Designing a minibinder against spermidine synthase

A tyrosine on a helix of spermidine synthase is the landmark of this site, offering both a broad ring for packing and groups for hydrogen bonding. Around it lie methionines and several basic side chains. The binder is a 66-residue, three-helix protein. Every structure and binding effect here is computed rather than measured.

Target sequence: MTRIEVNIPEGISGNYMIRHYTRETESRYWKMYLEMKNEIHDNHTVLIKDGCRMPIMQDSEAEYNEHQWLWDNATGDVLIGGLGIGMIHQALIDNPNVTSVTVVELEQDVVDLVWDHCAKDDSFTLVVADFETWSPPEGSSFDTVWGDTWLVDNSLTMKDYRTLITNKYSEYTTNIGFWGHS

Starting binder: KKPKYDLDNLTESQMKEIASATDKEMDKYGEDFYKILEKIAEKFNIPSVDLAFEYVMKAAFNLGLF

Here is the predicted structure of the unmutated complex.
Amino acid sequence: MTRIEVNIPEGISGNYMIRHYTRETESRYWKMYLEMKNEIHDNHTVLIKDGCRMPIMQDSEAEYNEHQWLWDNATGDVLIGGLGIGMIHQALIDNPNVTSVTVVELEQDVVDLVWDHCAKDDSFTLVVADFETWSPPEGSSFDTVWGDTWLVDNSLTMKDYRTLITNKYSEYTTNIGFWGHS
Amino acid sequence: KKPKYDLDNLTESQMKEIASATDKEMDKYGEDFYKILEKIAEKFNIPSVDLAFEYVMKAAFNLGLF
Repeated sequence: MTRIEVNIPEGISGNYMIRHYTRETESRYWKMYLEMKNEIHDNHTVLIKDGCRMPIMQDSEAEYNEHQWLWDNATGDVLIGGLGIGMIHQALIDNPNVTSVTVVELEQDVVDLVWDHCAKDDSFTLVVADFETWSPPEGSSFDTVWGDTWLVDNSLTMKDYRTLITNKYSEYTTNIGFWGHS
Repeated sequence: KKPKYDLDNLTESQMKEIASATDKEMDKYGEDFYKILEKIAEKFNIPSVDLAFEYVMKAAFNLGLF
């Protein structure tokens, strides 16, 4: 089992927060969360949005495993829906099969907390836009598309979201994957 | 089996009740989290430990107990 630890400093921007949790010094509820998720690591960087049921994302082994399709299939010009905590940056920056990475993030607050601290070079591009509705610039080319903009609390079912994204990006590639690909 | 409260529409009062009950079970059973969640499932008529976990996490997260 593998994990990618990120180095995003704690901070608050709007309704979003980066926190660092440590099993030994945090609440019994955090210990329960880790135990029930079978997480063996004691330290996590966590992205939180006010009003959600649970943290949006953490640099856990479980989170790494939810990206397995991307690790196995990323090639060429990669389009990523969702910045998160920059785990994908660390995974892809040294991948010789990847030519470029374009990250689409709706929330400027997430960008403000996270982007400057991500592993990246000139092949990484940020677009602040709605992954579900934006129009890529004319002449855009993508060989891999990854969707991670679905939140459990709102909008479409996961199935309907995956259908929407697949239909939207099918003109570029059929190499399309999603967070939590079952 | 119908849960006592609707997970998608928990009120602050219901979340406090769930958290208080969970604190009592943790005081009694320590870090035996499966046992604790079994007791929460029984108390709130929740059909599984996995679903009880969701109730407890929603309560704890929204009450700032993480």

At the start, binder helices 1 and 3 and the C-terminal loop surround target Tyr29. Helix 2 covers target Met32 and Met36, while helix 3 also reaches the target loop around Arg53. Each design edits the best binder so far, called the incumbent.

Ala19Ile, in helix 1, is predicted to be neutral. The backbone hydrogen bond to target Tyr29 persists and the larger side chain adds packing there, but this brings no clear advantage, so alanine stays.

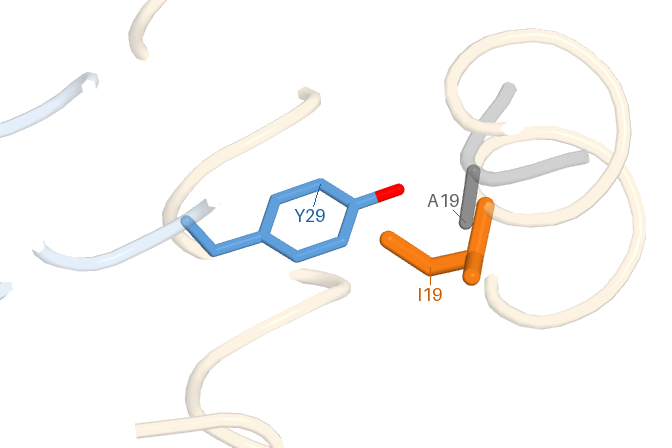
Ala19Ile beside target Tyr29, with the old side chain gray, the new one orange and the target blue. Throughout, dashed lines are the polar contacts of just the one model drawn; a bond that most other predictions lack is treated as absent in the text.

For Lys58Arg, in helix 3, the prediction is neutral. Either side chain rests against target Arg53 and puts one positive charge near another, so any repulsion presumably remains. The incumbent is unchanged.

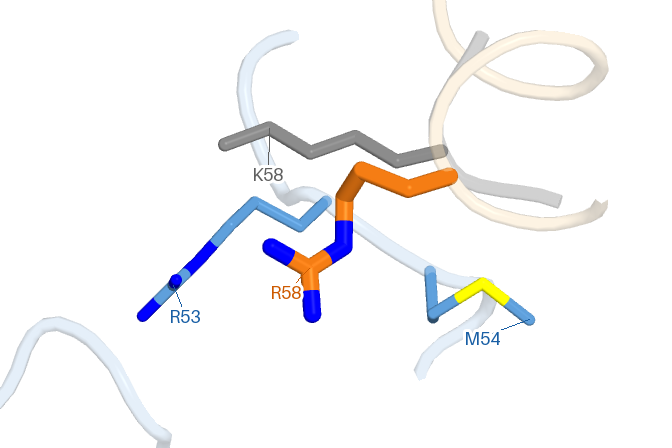
Lys58Arg with target Arg53 and Met54.

Lys4Ser + Lys58Met comes out neutral in the prediction and is set aside. Methionine keeps the contact with target Arg53 without the like charge, while loop position 4 has no stable partner before or after. Removing that charge conflict is not enough in this pairing.

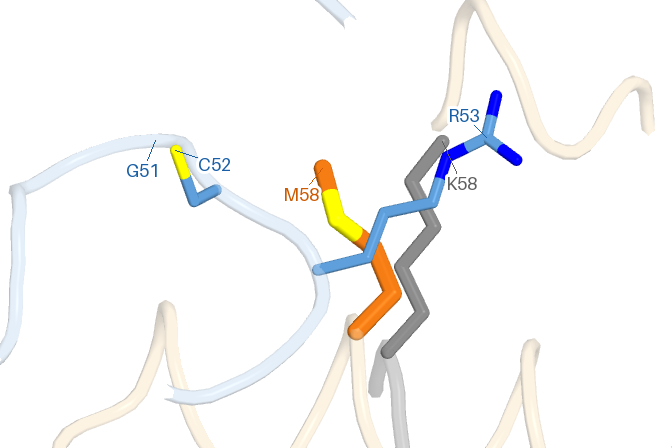
Lys58Met near target Gly51, Cys52 and Arg53.

Asp23Tyr + Phe33Ile is predicted to be deleterious. In helix 1, the new tyrosine still lies against target Tyr29 but loses aspartate's hydrogen bond to it and the salt bridge to target Arg28. In helix 2, isoleucine trades contact with target Lys31 for Met36. The lost polar bonds are a plausible cause, though either edit could be responsible.

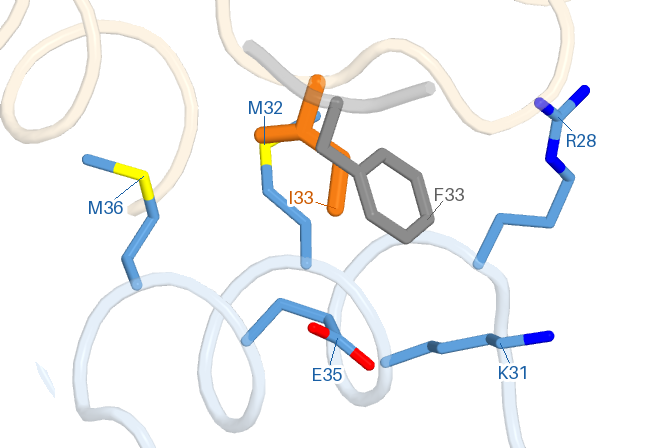
Phe33Ile among target Lys31, Met32, Glu35 and Met36.

Met57Leu, in helix 3, has a neutral predicted effect and is not kept. Methionine reaches target Met32, Tyr33 and Met54, whereas the shorter, branched leucine meets only Tyr33. Binder Met26 picks up target Met32, which may partly compensate.

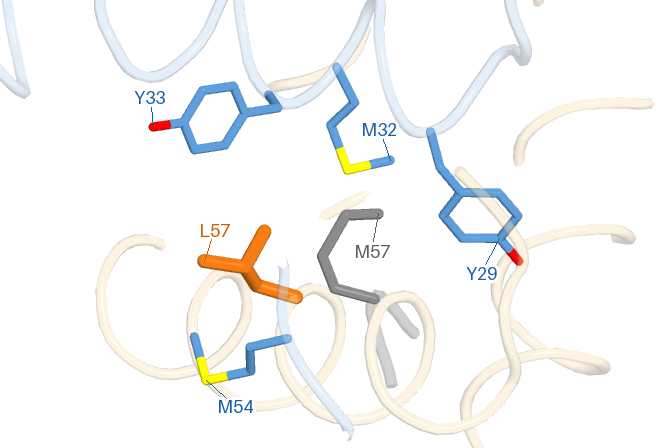
Met57Leu with target Tyr29, Met32, Tyr33 and Met54.

Lys1Arg + Lys58Met is predicted to be beneficial and becomes the incumbent. Methionine again removes the like charge beside target Arg53, and binder Phe66 gains a backbone hydrogen bond to target Ser27. Position 1 has no lasting target contact with either residue, so the contacts leave it unclear why this pairing outperforms Lys4Ser + Lys58Met.

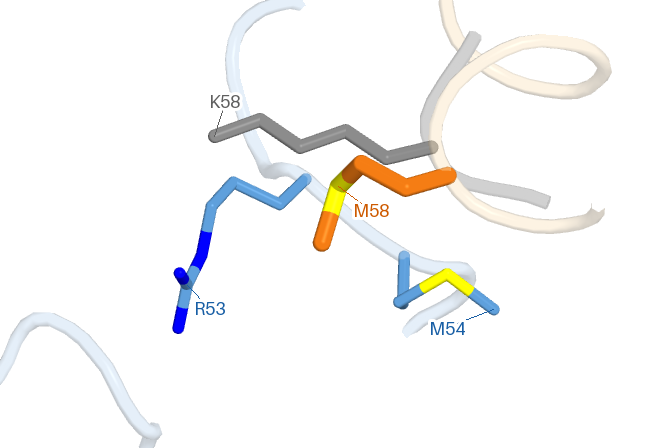
Lys58Met beside target Arg53 and Met54.

Ala19Ile, tried on this new background, is predicted to be beneficial and is carried forward. Isoleucine adds packing against target Tyr29 as before. This time binder Asp8 also gains a backbone hydrogen bond to target Arg53, and binder Phe33 reaches target Met36. The value of an edit apparently depends on the surrounding sequence.

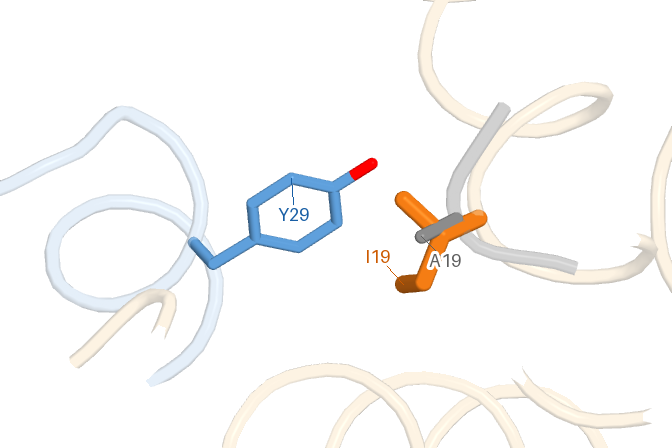
Ala19Ile against target Tyr29.

With Asp23Gly + Phe61Ser, the prediction is strongly deleterious. Glycine gives up the bonds to target Arg28 and Tyr29. In helix 3, the phenylalanine ring spans target Ile48, Arg53, Met54 and Pro55, while serine only grazes Cys52. Separate parts of the interface are stripped at once, so the cost cannot be divided between them.

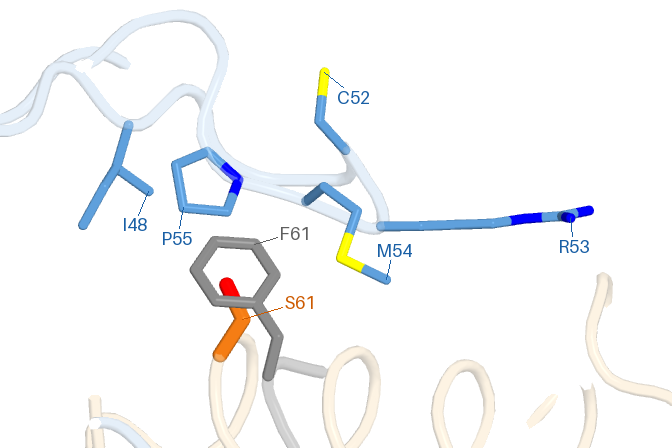
Phe61Ser with target Ile48, Cys52, Arg53, Met54 and Pro55.

Leu37Trp, in helix 2, is predicted to be strongly deleterious. Tryptophan touches the same target residues as leucine, Met32 and Met36, but binder Phe53 loses the former and binder Phe33 the latter. The bulky indole probably disrupts how its neighbours fit around these methionines.

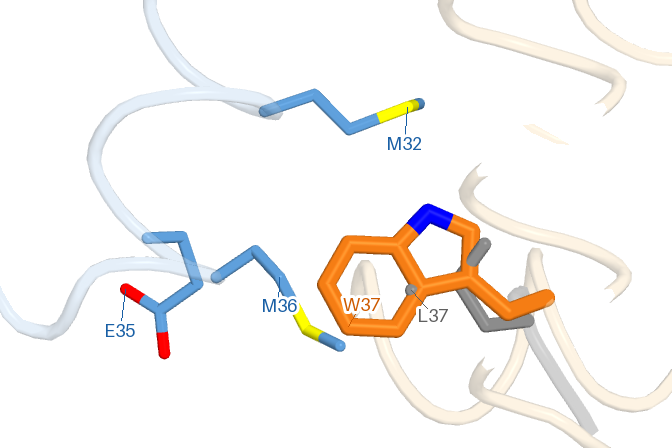
Leu37Trp facing target Met32, Glu35 and Met36.

Glu31Ser + Val56Arg has a severely deleterious predicted effect. In the incumbent, the loop glutamate forms a salt bridge with target Lys31, and the helix 3 valine sits against target Tyr29 and Met32. The variant cannot be placed reliably, so its contacts are unknown. Forcing a long, charged arginine into a small hydrophobic space is one likely problem.

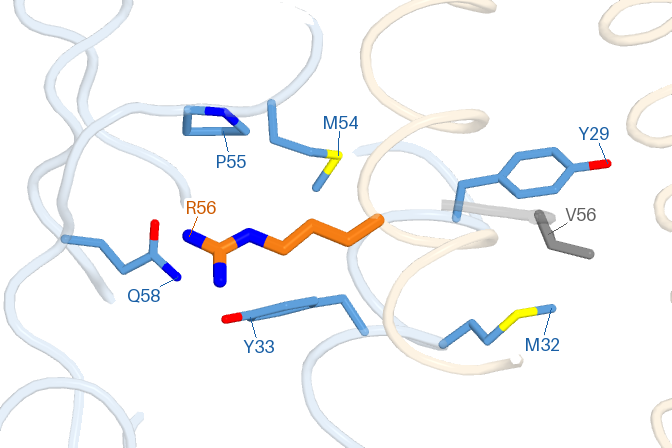
Val56Arg, with the variant overlaid on the earlier pose, near target Tyr29, Met32, Tyr33 and Met54.

Met26Leu + Phe33Tyr is neutral by prediction, leaving the incumbent in place. Leucine in helix 1 preserves the packing on target Arg28 and Tyr29. Tyrosine keeps target Met32, Glu35 and Met36 but lets go of Lys31. These conservative swaps seem to be tolerated together.

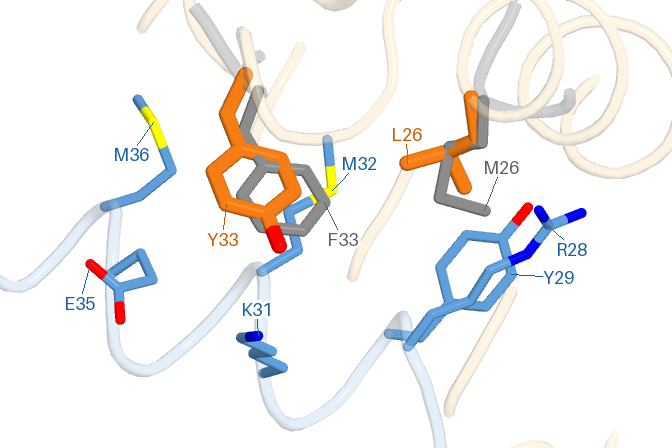
Met26Leu + Phe33Tyr along target Arg28, Tyr29, Lys31, Met32, Glu35 and Met36.

For Asp23Ser + Leu65Ile, the predicted effect is deleterious. Serine still hydrogen bonds to target Tyr29 but cannot form the salt bridge to Arg28. In the C-terminal loop, isoleucine retains leucine's contacts with target Ser27 and Tyr29. That points toward the missing charge, although the change in shape at position 65 could also matter.

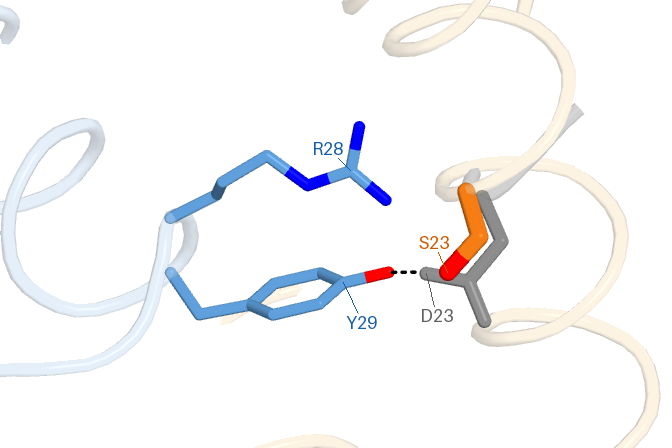
Asp23Ser beside target Arg28 and Tyr29.

Glu31Ile + Phe66Met is predicted to be strongly deleterious. Isoleucine forfeits the salt bridge and packing with target Lys31. At the binder's C-terminus, phenylalanine nestles among target Tyr21, Tyr29 and Trp30. Methionine keeps the latter pair and adds Tyr33, but meets Tyr21 through a backbone hydrogen bond instead. Losing the charge pair, the aromatic ring or both could explain the drop.

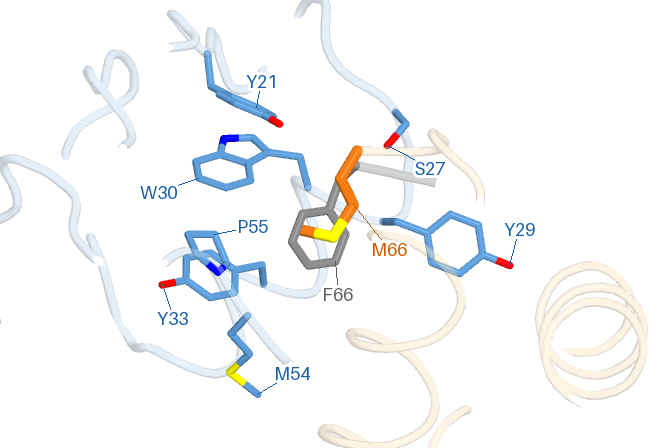
Phe66Met among target Tyr21, Tyr29, Trp30 and Tyr33.

Lys2Phe + Phe53Leu earns a beneficial prediction and takes over as the incumbent. In helix 3, leucine holds on to target Met32, Tyr33 and Met36 but no longer reaches Lys37, and binder Tyr34 gains contact with target Met36. Position 2 has no settled partner either way. A smaller residue may suit the methionine patch, but other contacts are lost, and the gain has no clear structural explanation.

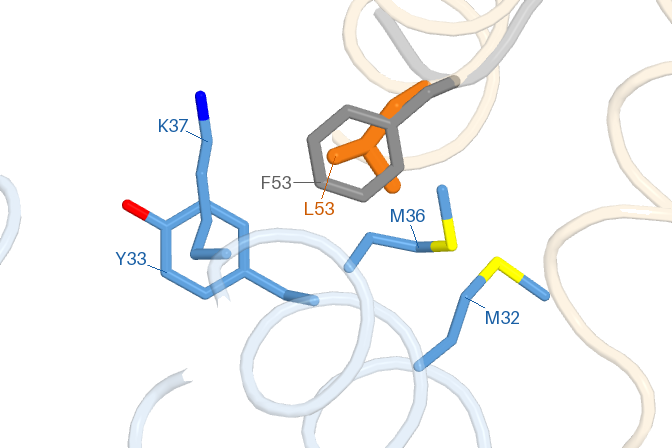
Phe53Leu with target Met32, Tyr33, Met36 and Lys37.

Phe66Gln is predicted to be deleterious. The incumbent's ring lies against target Tyr21 and Trp30, whereas polar glutamine finds no stable contact and the binder shifts on the target. Because this edit comes alone, it is the clearest sign that the terminal ring helps anchor the pose.

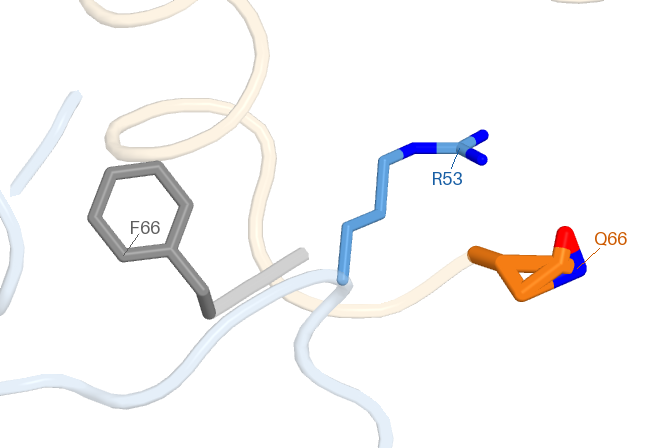
Phe66Gln, with the old binder overlaid on the new pose and target Arg53 drawn.

The prediction for Phe33Lys + Phe66Asn is strongly deleterious. Asparagine touches and hydrogen bonds to target Tyr21 but loses Trp30. Lysine keeps most of the packing at position 33, except with target Lys31, and the salt bridges from binder Asp23 and Glu31 disappear. A positive charge near target Arg28 and Lys31 may compound the loss of the terminal ring.

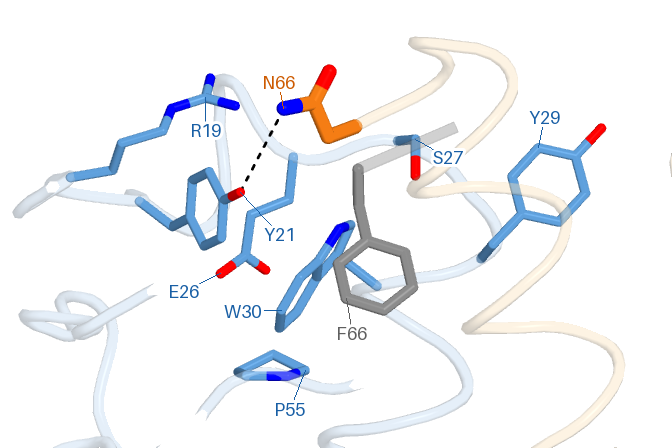
Phe66Asn near target Tyr21, Ser27, Tyr29 and Trp30.

Tyr34His + Phe66His is computed to be strongly deleterious. In helix 2, histidine hardly reaches target Met36, which tyrosine covers. The terminal histidine loses target Tyr21 and Trp30, and the pose moves. Smaller, more polar rings appear to be poor substitutes at one or both positions.

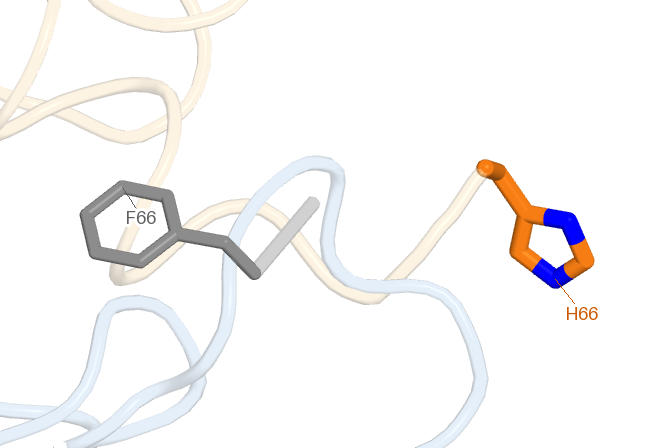
Phe66His, with the old binder overlaid on the new pose and no target residue near enough to draw.

Lys4Ser + Asn62Asp is predicted to be beneficial, and both edits are kept. Position 4, previously unengaged, now packs against target Trp179 and forms a backbone-to-backbone hydrogen bond with His181. Binder Arg1 also settles in, touching target Ile56, hydrogen bonding to Gln58 and forming a salt bridge with Glu63. In helix 3, aspartate loses asparagine's hydrogen bond to the backbone of target Arg53 but stays against that residue, where a negative charge may be welcome. Lys4Ser also appears in an earlier neutral pair, so the gain may depend on Asn62Asp or on the edits accumulated since.

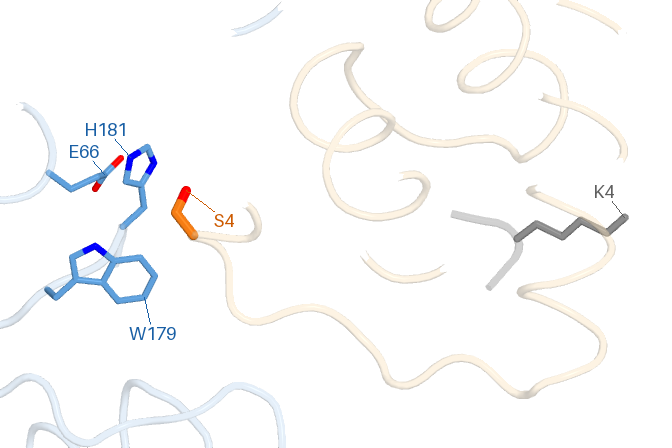
Lys4Ser, with the old binder overlaid on the new pose, near target Glu66, Trp179 and His181.

That design is the best overall, carrying Lys1Arg + Lys2Phe + Lys4Ser + Ala19Ile + Phe53Leu + Lys58Met + Asn62Asp. It is predicted to be far better than the start, and its interface is modelled with confidence.

Final binder: RFPSYDLDNLTESQMKEIISATDKEMDKYGEDFYKILEKIAEKFNIPSVDLALEYVMMAAFDLGLF

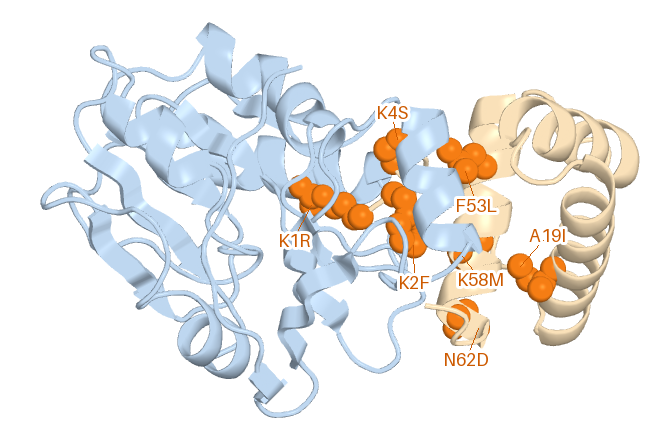
The final complex, with the target pale blue, the binder pale orange and side chains that differ from the start as orange spheres.

The predictions favor a closely fitted hydrophobic face over the target helix. Binder Ile19, Thr22, Met26, Val56, Met57, Ala60 and Leu65 surround target Tyr29, while binder Phe33, Tyr34, Leu37 and Leu53 cover the patch formed by target Met32 and Met36. Leucine is large enough at positions 37 and 53. Phenylalanine is favored at position 66, against target Tyr21 and Trp30, and probably at 61, against target Ile48 and the Arg53 loop.

Around that core, the predictions favor acidic residues at binder positions 23, 27 and 31, near target Arg28 and Lys31, although the evidence for 23 and 31 comes from paired edits and 27 is untested. Beside target Arg53, the best design places uncharged Met58 and acidic Asp62. Its N-terminus extends the interface, with Arg1 pairing with target Glu63 and Asp148, Phe2 resting on target Tyr33, Met54 and Pro55, and a small Ser4 against target Trp179. The predictions argue against extra bulk at position 37 and polar replacements at 66 and, less directly, against positive charge at 33 or 56 and removal of the acidic rim.